# Nanobody mutations against a DUF2591 domain-containing protein

The surface covered by the binder was a patchwork of helices, strands and loops on a DUF2591 domain-containing protein from Enterobacterales. The binder was a nanobody (VHH) of 119 residues. Every structure and binding effect described here was computed, not measured.

Target sequence: MKVKTSELSGVQLDVAVALALEMTGGDLRVRGGYGCSYYNGSGLKTFSPSTDWSQCGNLIEAEGIEFKWVSDATLEAHSYLHDPHYCYGLTHQEAACRLIVASKLGDEVDIPDELMEVGE

Starting nanobody: QVQLQESGGGLVQAGGSLRLSCAASGFTYSNLGTGWYRQAPGKEREFVAWIHPGGITKYADSVKGRFTISRDNAKNTVYLQMNSLKPEDTAVYYCARLEQDGRDPLLYWGQGTQVTVSS

A model of the two together, with the target as the first chain:
């Protein structure tokens, strides 16, 4: 399905970040109760950078992301590594994740439907 | 010619409800969100509620649980449902929209609609 990057949130945004980072293997997909998740050698792992500060923080550092409040309810995310992209969100994680997706996949993302199917 | 047109204001008794509408037209840039501010006589304009393009919302503490912001993208309209209204909610309510106009985001304002809550 095609979604505007500026409208991605939650689990859709997590999947889009995984695509942008070229995460492969482990049967990465949405799973009930786990969200965006994949298997590694030690079991099922959740990938949730849009809501998990520890996961998002690693990405913020790696991508050199800076933030500015542009209104009472909106953060701007930008990186000199991803000029000229500027992205927006309610939270640091949301804005940062949208920036990563926009810089690598553009303003619209085609998320394969099979990744959004709930599997076990 | 960009425009934000508020409607739905009026006089209501305490405990009552009103629904405000904000219709947007003429905008050609990326929408970064739309919401509501209010200004009582002699007070500074204060934030009320906001809805982002992805549907995430934020509320001022003073209205949480009583006000609900929503949108209809097909009509390019944002709504503020105001329940359990109190006299202190009396104010001019302004629609505001943040647009990505070139590099810099710009905040656009409607003309306002009066809400009066009588005791």
């Amino acid at each position: 399905m095609k979604v505007k990057t500026s409208e991605l949130s939650g689990v859709q945004l997590d999947v889009a970040v995984a695509l942008a980072l070229e995460m492969t293997g482990g049967d990465l997909r949405v799973r009930g109760g786990y969200g965006c998740s994949y298997y590694n050698g030690s079991g099922l792992k959740t990938f949730s950078p849009s809501t998990d500060w520890s996961q998002c923080g690693n990405l913020i550092e790696a991508e050199g992301i800076e933030f500015k409040w542009v209104s009472d309810a909106t953060l701007e995310a930008h990186s000199y590594l991803h000029d000229p992209h500027y992205c927006y969100g309610l939270t640091h994680q949301e804005a940062a994740c949208r920036l990563i997706v926009a810089s690598k996949l553009g303003d619209e993302v085609d998320i394969p439907d099979e990744l959004m199917e709930v599997g076990e | 010619q960009v425009q934000l047109q508020e409607s739905g204001g009026g006089l209501v008794q305490a405990g009552g409800s009103l629904r405000l509408s904000c219709a947007a037209s003429g905008f050609t840039y990326s929408n970064l969100g739309t919401g509501w501010y209010r200004q009582a006589p002699g007070k500074e304009r204060e934030f009320v509620a906001w809805i982002h393009p992805g549907g995430i919302t934020k509320y001022a503490d003073s209205v949480k649980g009583r006000f609900t912001i929503s949108r209809d993208n097909a009509k390019n309209t944002v709504y503020l449902q105001m329940n359990s209204l109190k006299p202190e909610d009396t104010a001019v309510y302004y629609c505001a929209r943040l647009e990505q106009d070139g590099r810099d985001p710009l905040l656009y304002w409607g003309q306002g609609t009066q809400v009066t809550v009588s005791s």

Numbering runs sequentially along each chain, without an antibody scheme. On the target, helices contributed S6, E7, E94 and R98 to the site, strands contributed K68, W69, E76 and Y88, and loops supplied S9, V70 to T74, Y86 and L90. Each mutation was made in the best nanobody so far, the current lead.

## Trial 1: H52Y

Tyrosine replaced H52 in CDR2 of the starting nanobody, whose position on the target was too uncertain to assign contacts. Compared with this lead, the variant showed a loss of predicted affinity and was set aside. It could not be placed reliably either, so no contact explained the loss.

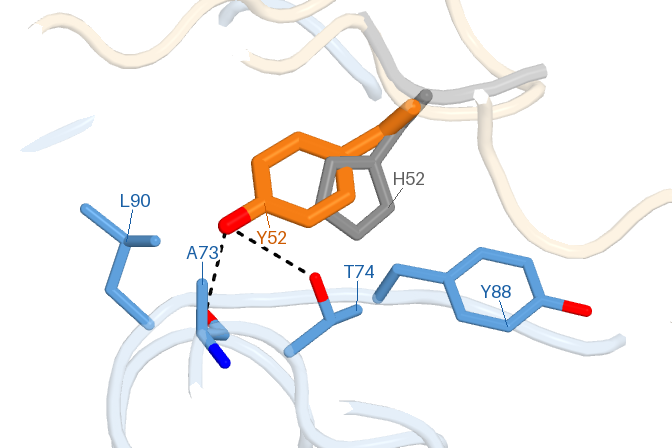
H52Y, with the old binder laid onto the new pose, the old side chain in gray, the new one in orange and target A73, T74, Y88 and L90 in blue. Dashes in these pictures mark polar contacts in a single prediction; the text follows the consensus of the predictions, so the two can differ.

## Trial 2: H52L

The same histidine was exchanged for nonpolar leucine. This mutation was expected to weaken binding, and the starting design remained the lead. The binding mode again stayed unresolved, suggesting only that hydrophobicity at this position was not enough.

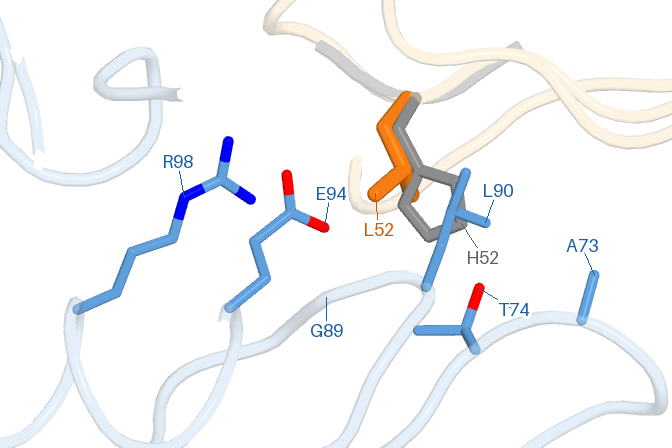
H52L with target A73, T74, G89, L90, E94 and R98.

## Trial 3: H52E

Glutamate put a negative charge in place of H52. The computed verdict was strongly stabilizing for binding, and H52E became the current lead.

The nanobody now had a well-defined pose, in which E52 rested against target L90 and formed a salt bridge with target R98. Glutamate can do both, since its methylene groups offer a nonpolar surface while its carboxylate pairs with arginine. It also lay near the like charge of target E94, a cost that the salt bridge probably outweighed.

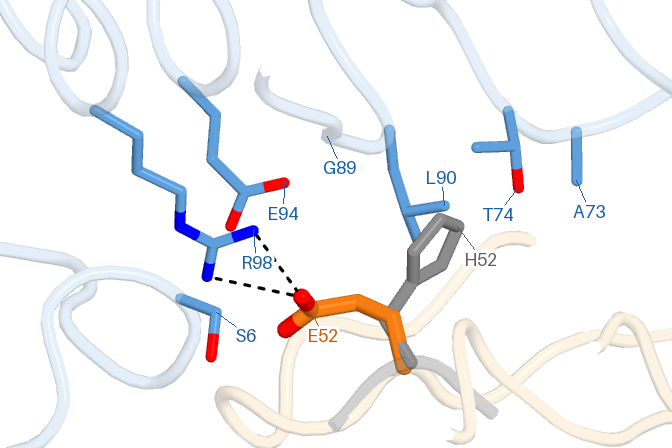
H52E with target S6, A73, T74, G89, L90, E94 and R98.

## Trial 4: G54H

Histidine replaced G54, a CDR2 residue whose backbone hydrogen-bonded to target S9. The change appeared to hurt modelled binding and was not kept.

H54 lay against target E7 and hydrogen-bonded to target R98, but the backbone bond disappeared, as did the contact between binder I56 and target E94. Making room for a side chain may have displaced this part of the loop.

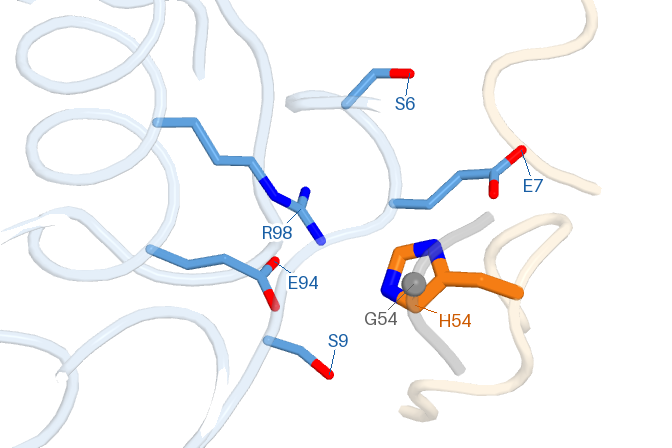
G54H with target S6, E7, S9, E94 and R98.

## Trial 5: P53Y

P53 in CDR2, which only grazed target S6 and E7, was changed to tyrosine. The variant was predicted to perform worse than the current lead and was dropped.

Y53 gained packing and a hydrogen bond with target E7, while binder I56 lost touch with target E94. Proline restricts the backbone, so its value may have lain in shaping the loop for its neighbors.

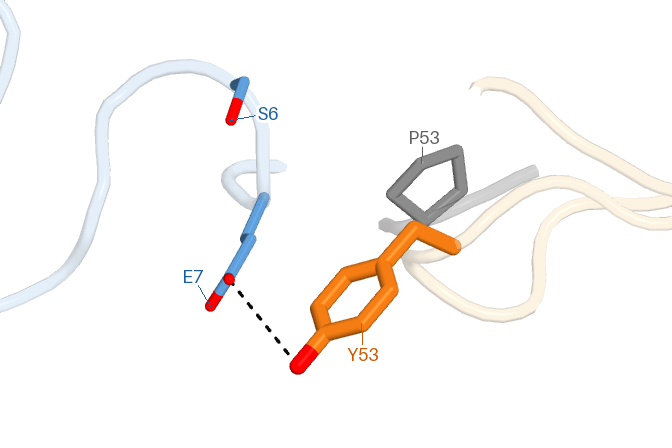
P53Y with target S6 and E7.

## Trial 6: E52S

Serine replaced E52, which had leaned on target L90 and paired with target R98, close to target E94. This amounted to a large downgrade in predicted binding, and glutamate stayed.

The nanobody no longer had a dependable pose. Short and uncharged, serine cannot form a salt bridge and offers little packing surface, which supported the view that glutamate anchored the complex.

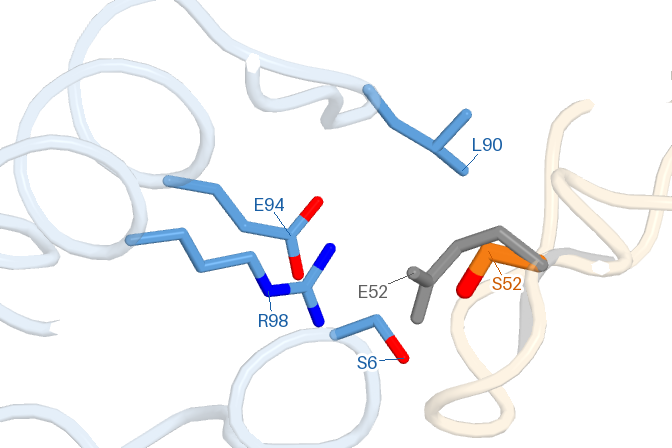
E52S with target S6, L90, E94 and R98.

## Trial 7: E52N

E52, the partner of target L90 and R98, was next changed to a neutral amide. Relative to the current lead, the variant lost computed affinity and was rejected.

N52 still touched target L90 and hydrogen-bonded to target E94. Elsewhere, binder K58 reached target L90, and binder R103 formed a salt bridge with target E76 while approaching the positive charge of target K68. These contacts may explain why asparagine cost less than serine, but they apparently did not replace the charge pair with target R98.

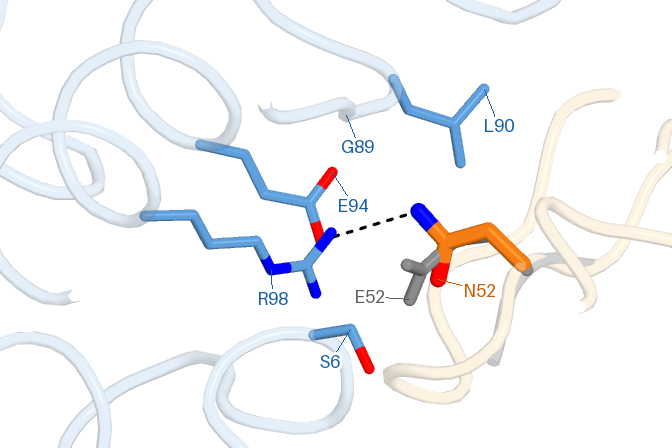
E52N with target S6, G89, L90, E94 and R98.

## Trial 8: W50Y

W50 in CDR2, which lay across target A73 and L90, was replaced by the smaller aromatic tyrosine. The mutation was expected to make binding weaker, so tryptophan was retained.

Y50 kept both contacts and added a hydrogen bond to target T74, and binder R103 again paired with target E76 near target K68. However, binder G54 lost its bond to target S9, binder I56 its packing with target E94, and binder K58 its bond to the backbone of target D72. The larger indole probably held CDR2 in a position that suited all of these.

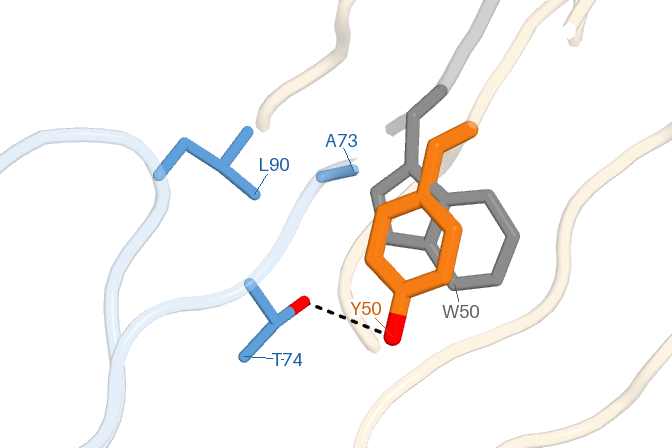
W50Y with target A73, T74 and L90.

## Trial 9: L107Y

Tyrosine replaced L107, a CDR3 residue with no consistent contact with the target. The predicted verdict was about neutral for binding, and the lead was unchanged. Y107 reached target S71, but this seemingly peripheral contact brought no clear benefit.

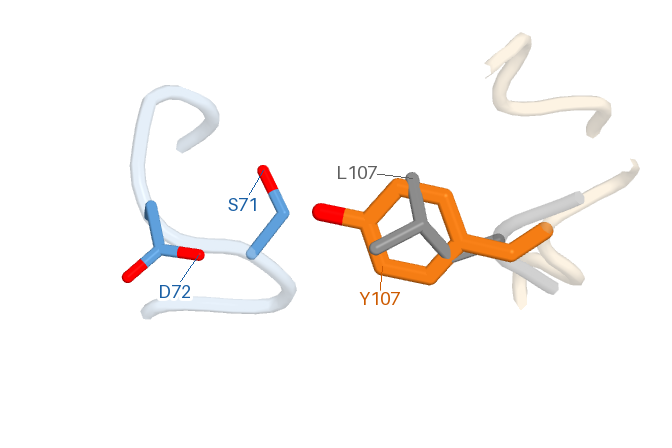
L107Y with target S71 and D72.

## Trial 10: G54R

Arginine was placed at G54, the site of the backbone bond to target S9. It appeared to hurt computed binding badly and was discarded.

R54 packed against target E7 and formed a salt bridge with it, yet the backbone bond was lost, along with the contact between binder I56 and target E94. The long side chain probably disturbed the loop, and positive charge in the neighborhood of target R98 may have added to the cost.

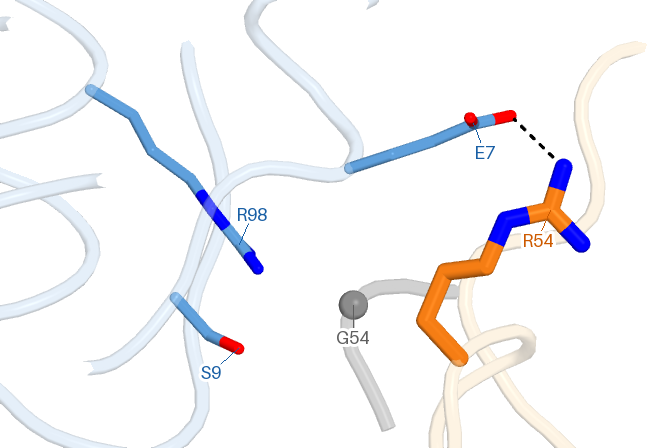
G54R with target E7, S9 and R98.

## Trial 11: G54N

Asparagine, which often substitutes for glycine in turns, was tried at the same position beside target S9. The variant performed worse than the current lead in predicted binding, and glycine stayed.

N54 touched target E7 and hydrogen-bonded to its backbone. The bond to target S9 vanished, binder W50 left target L90, and binder I56 left target E94. Even a modest side chain seemed to unseat the loop.

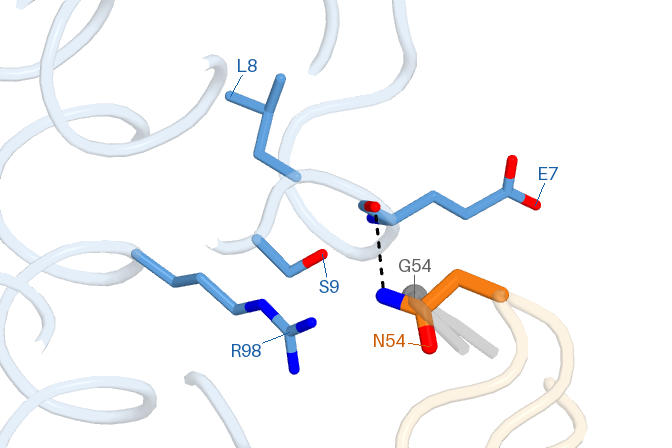
G54N with target E7, L8, S9 and R98.

## Trial 12: I56S

I56 in CDR2, which packed against target S9, L90 and E94, was changed to serine. This was an upgrade in predicted binding, and H52E/I56S became the current lead.

S56 gave up the contact with target S9, kept that with target L90 and hydrogen-bonded to target E94. A hydroxyl was probably a better neighbor for that carboxylate than a hydrocarbon, which can exclude water from a charge without replacing its hydrogen bonds.

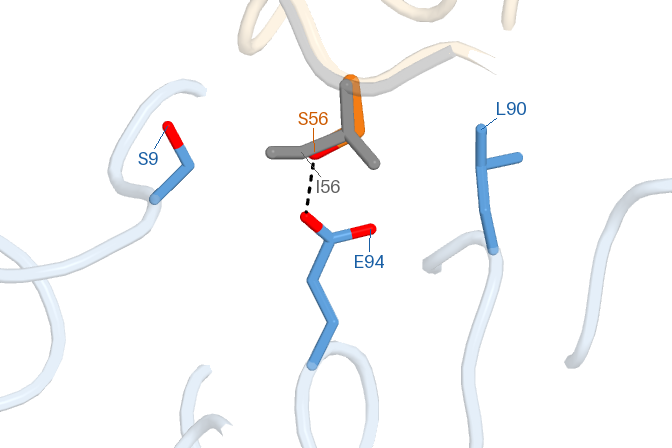
I56S with target S9, L90 and E94.

## Trial 13: G54K

In the new lead, G54 still bonded through its backbone to target S9, and it was replaced by lysine. By comparison with that lead, the variant showed a large loss of modelled affinity and was not kept.

K54 merely rested on target E7. The backbone bond was gone, binder W50 lost target L90, and binder S56 lost its hydrogen bond to target E94. As with arginine, length and positive charge together seemed especially ill-suited here.

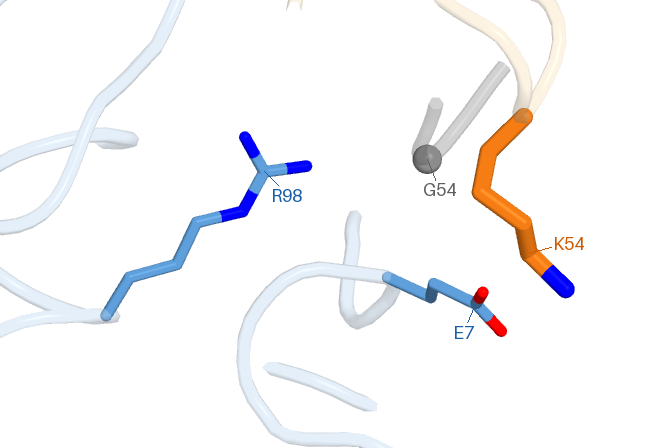
G54K with target E7 and R98.

## Trial 14: G54N

Asparagine again replaced the glycine bonded to target S9, now with serine at binder position 56. The mutation was predicted to weaken binding, and the lead stood.

N54 once more traded that bond for packing and a hydrogen bond to the backbone at target E7. Binder W50 and S56 both lost target L90, and S56 also lost its bond to target E94. A smaller neighbor evidently did not relieve the preference for glycine.

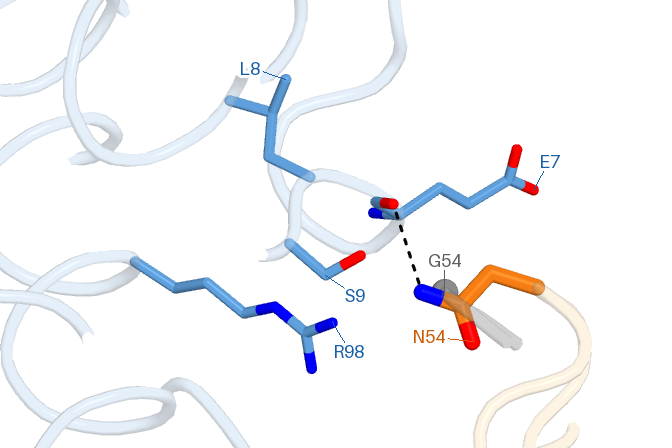
G54N with target E7, L8, S9 and R98.

## Trial 15: P105S

Serine replaced P105, a CDR3 residue nestled against target V70 and Y88. The computed verdict was roughly neutral for binding, and the lead kept proline. S105 only brushed those two residues, which suggested that close packing here contributed little.

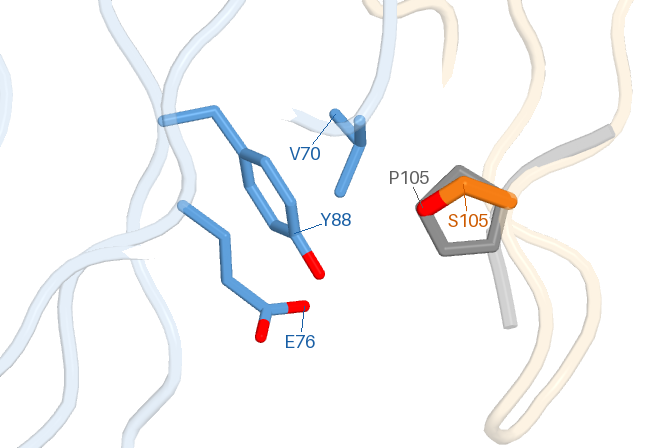
P105S with target V70, E76 and Y88.

## Trial 16: L98Y

L98 in the binder's CDR3, which touched target T74, was enlarged to tyrosine. The change appeared to damage predicted binding severely and was rejected.

Y98 still touched target T74, and it also packed against target V70 and hydrogen-bonded to its backbone. Binder P105 lost its contact with target V70, but the tolerance of P105S made that an unlikely full explanation. The ring may have crowded the interface, although the contacts alone did not account for so large a loss.

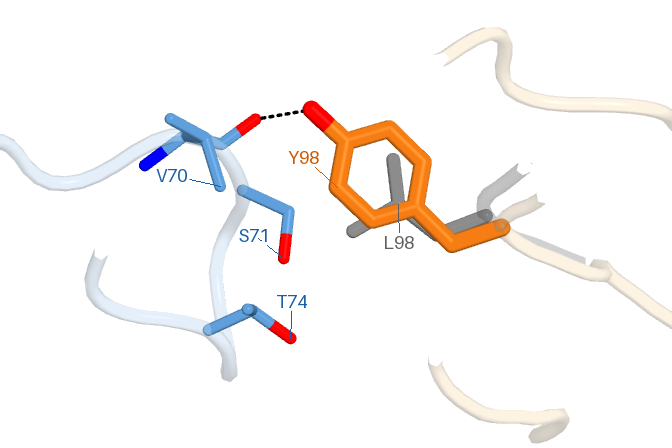
L98Y with target V70, S71 and T74.

## The final complex

The best design in the series was H52E/I56S, predicted to bind far better than the starting nanobody.

Final nanobody: QVQLQESGGGLVQAGGSLRLSCAASGFTYSNLGTGWYRQAPGKEREFVAWIEPGGSTKYADSVKGRFTISRDNAKNTVYLQMNSLKPEDTAVYYCARLEQDGRDPLLYWGQGTQVTVSS

Its interface was modelled with confidence. Binder W50, E52, G54 and S56 in CDR2 engaged the region around target S9, L90, E94 and R98. The target loop from D72 to T74 met a second group: framework Y37 packed against and hydrogen-bonded to target D72, framework F47 covered target D72 and A73, and binder L98 touched target T74. Binder K58 bonded to the backbone of target D72 and, like W50, lay against target A73.

Target Y88 was contacted by binder L32 from CDR1 and by Q100 and P105 from CDR3, with Q100 adding a hydrogen bond. Binder P105 also met target V70, and binder R103 rested on target Y86.

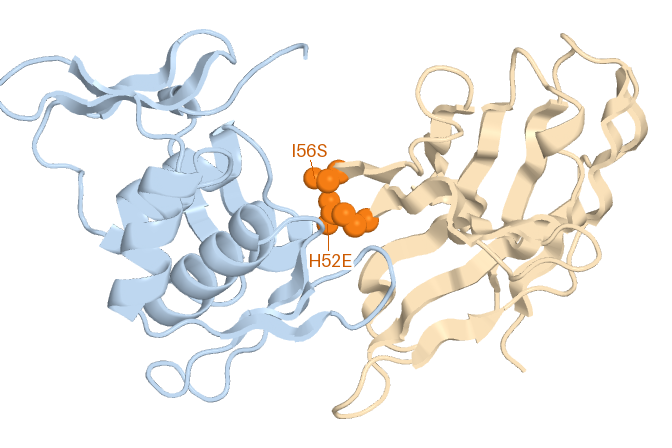
The whole final complex, with the target in pale blue, the binder in pale orange and the side chains changed by H52E/I56S as orange spheres.

## What the target wants from a binder

The predictions placed most weight on CDR2. They favored glutamate at binder position 52 to pair with target R98, a small hydrogen-bond donor at 56 to meet target E94, and tryptophan at 50 to span target A73 and L90. They also favored proline at 53 and glycine at 54, probably to preserve the loop's shape and its backbone bond to target S9. In CDR3, leucine was strongly preferred to tyrosine at 98, whereas 105 and 107 each tolerated the one substitution tried.

They disfavored every alternative to glutamate tested at binder position 52, tyrosine at 50, 53 or 98, and every side chain tried at 54, above all arginine and lysine. Variants that gained contacts with target E7 always gave up others nearby, and modelled binding was best when CDR2 kept its hold on target S9, L90, E94 and R98 together.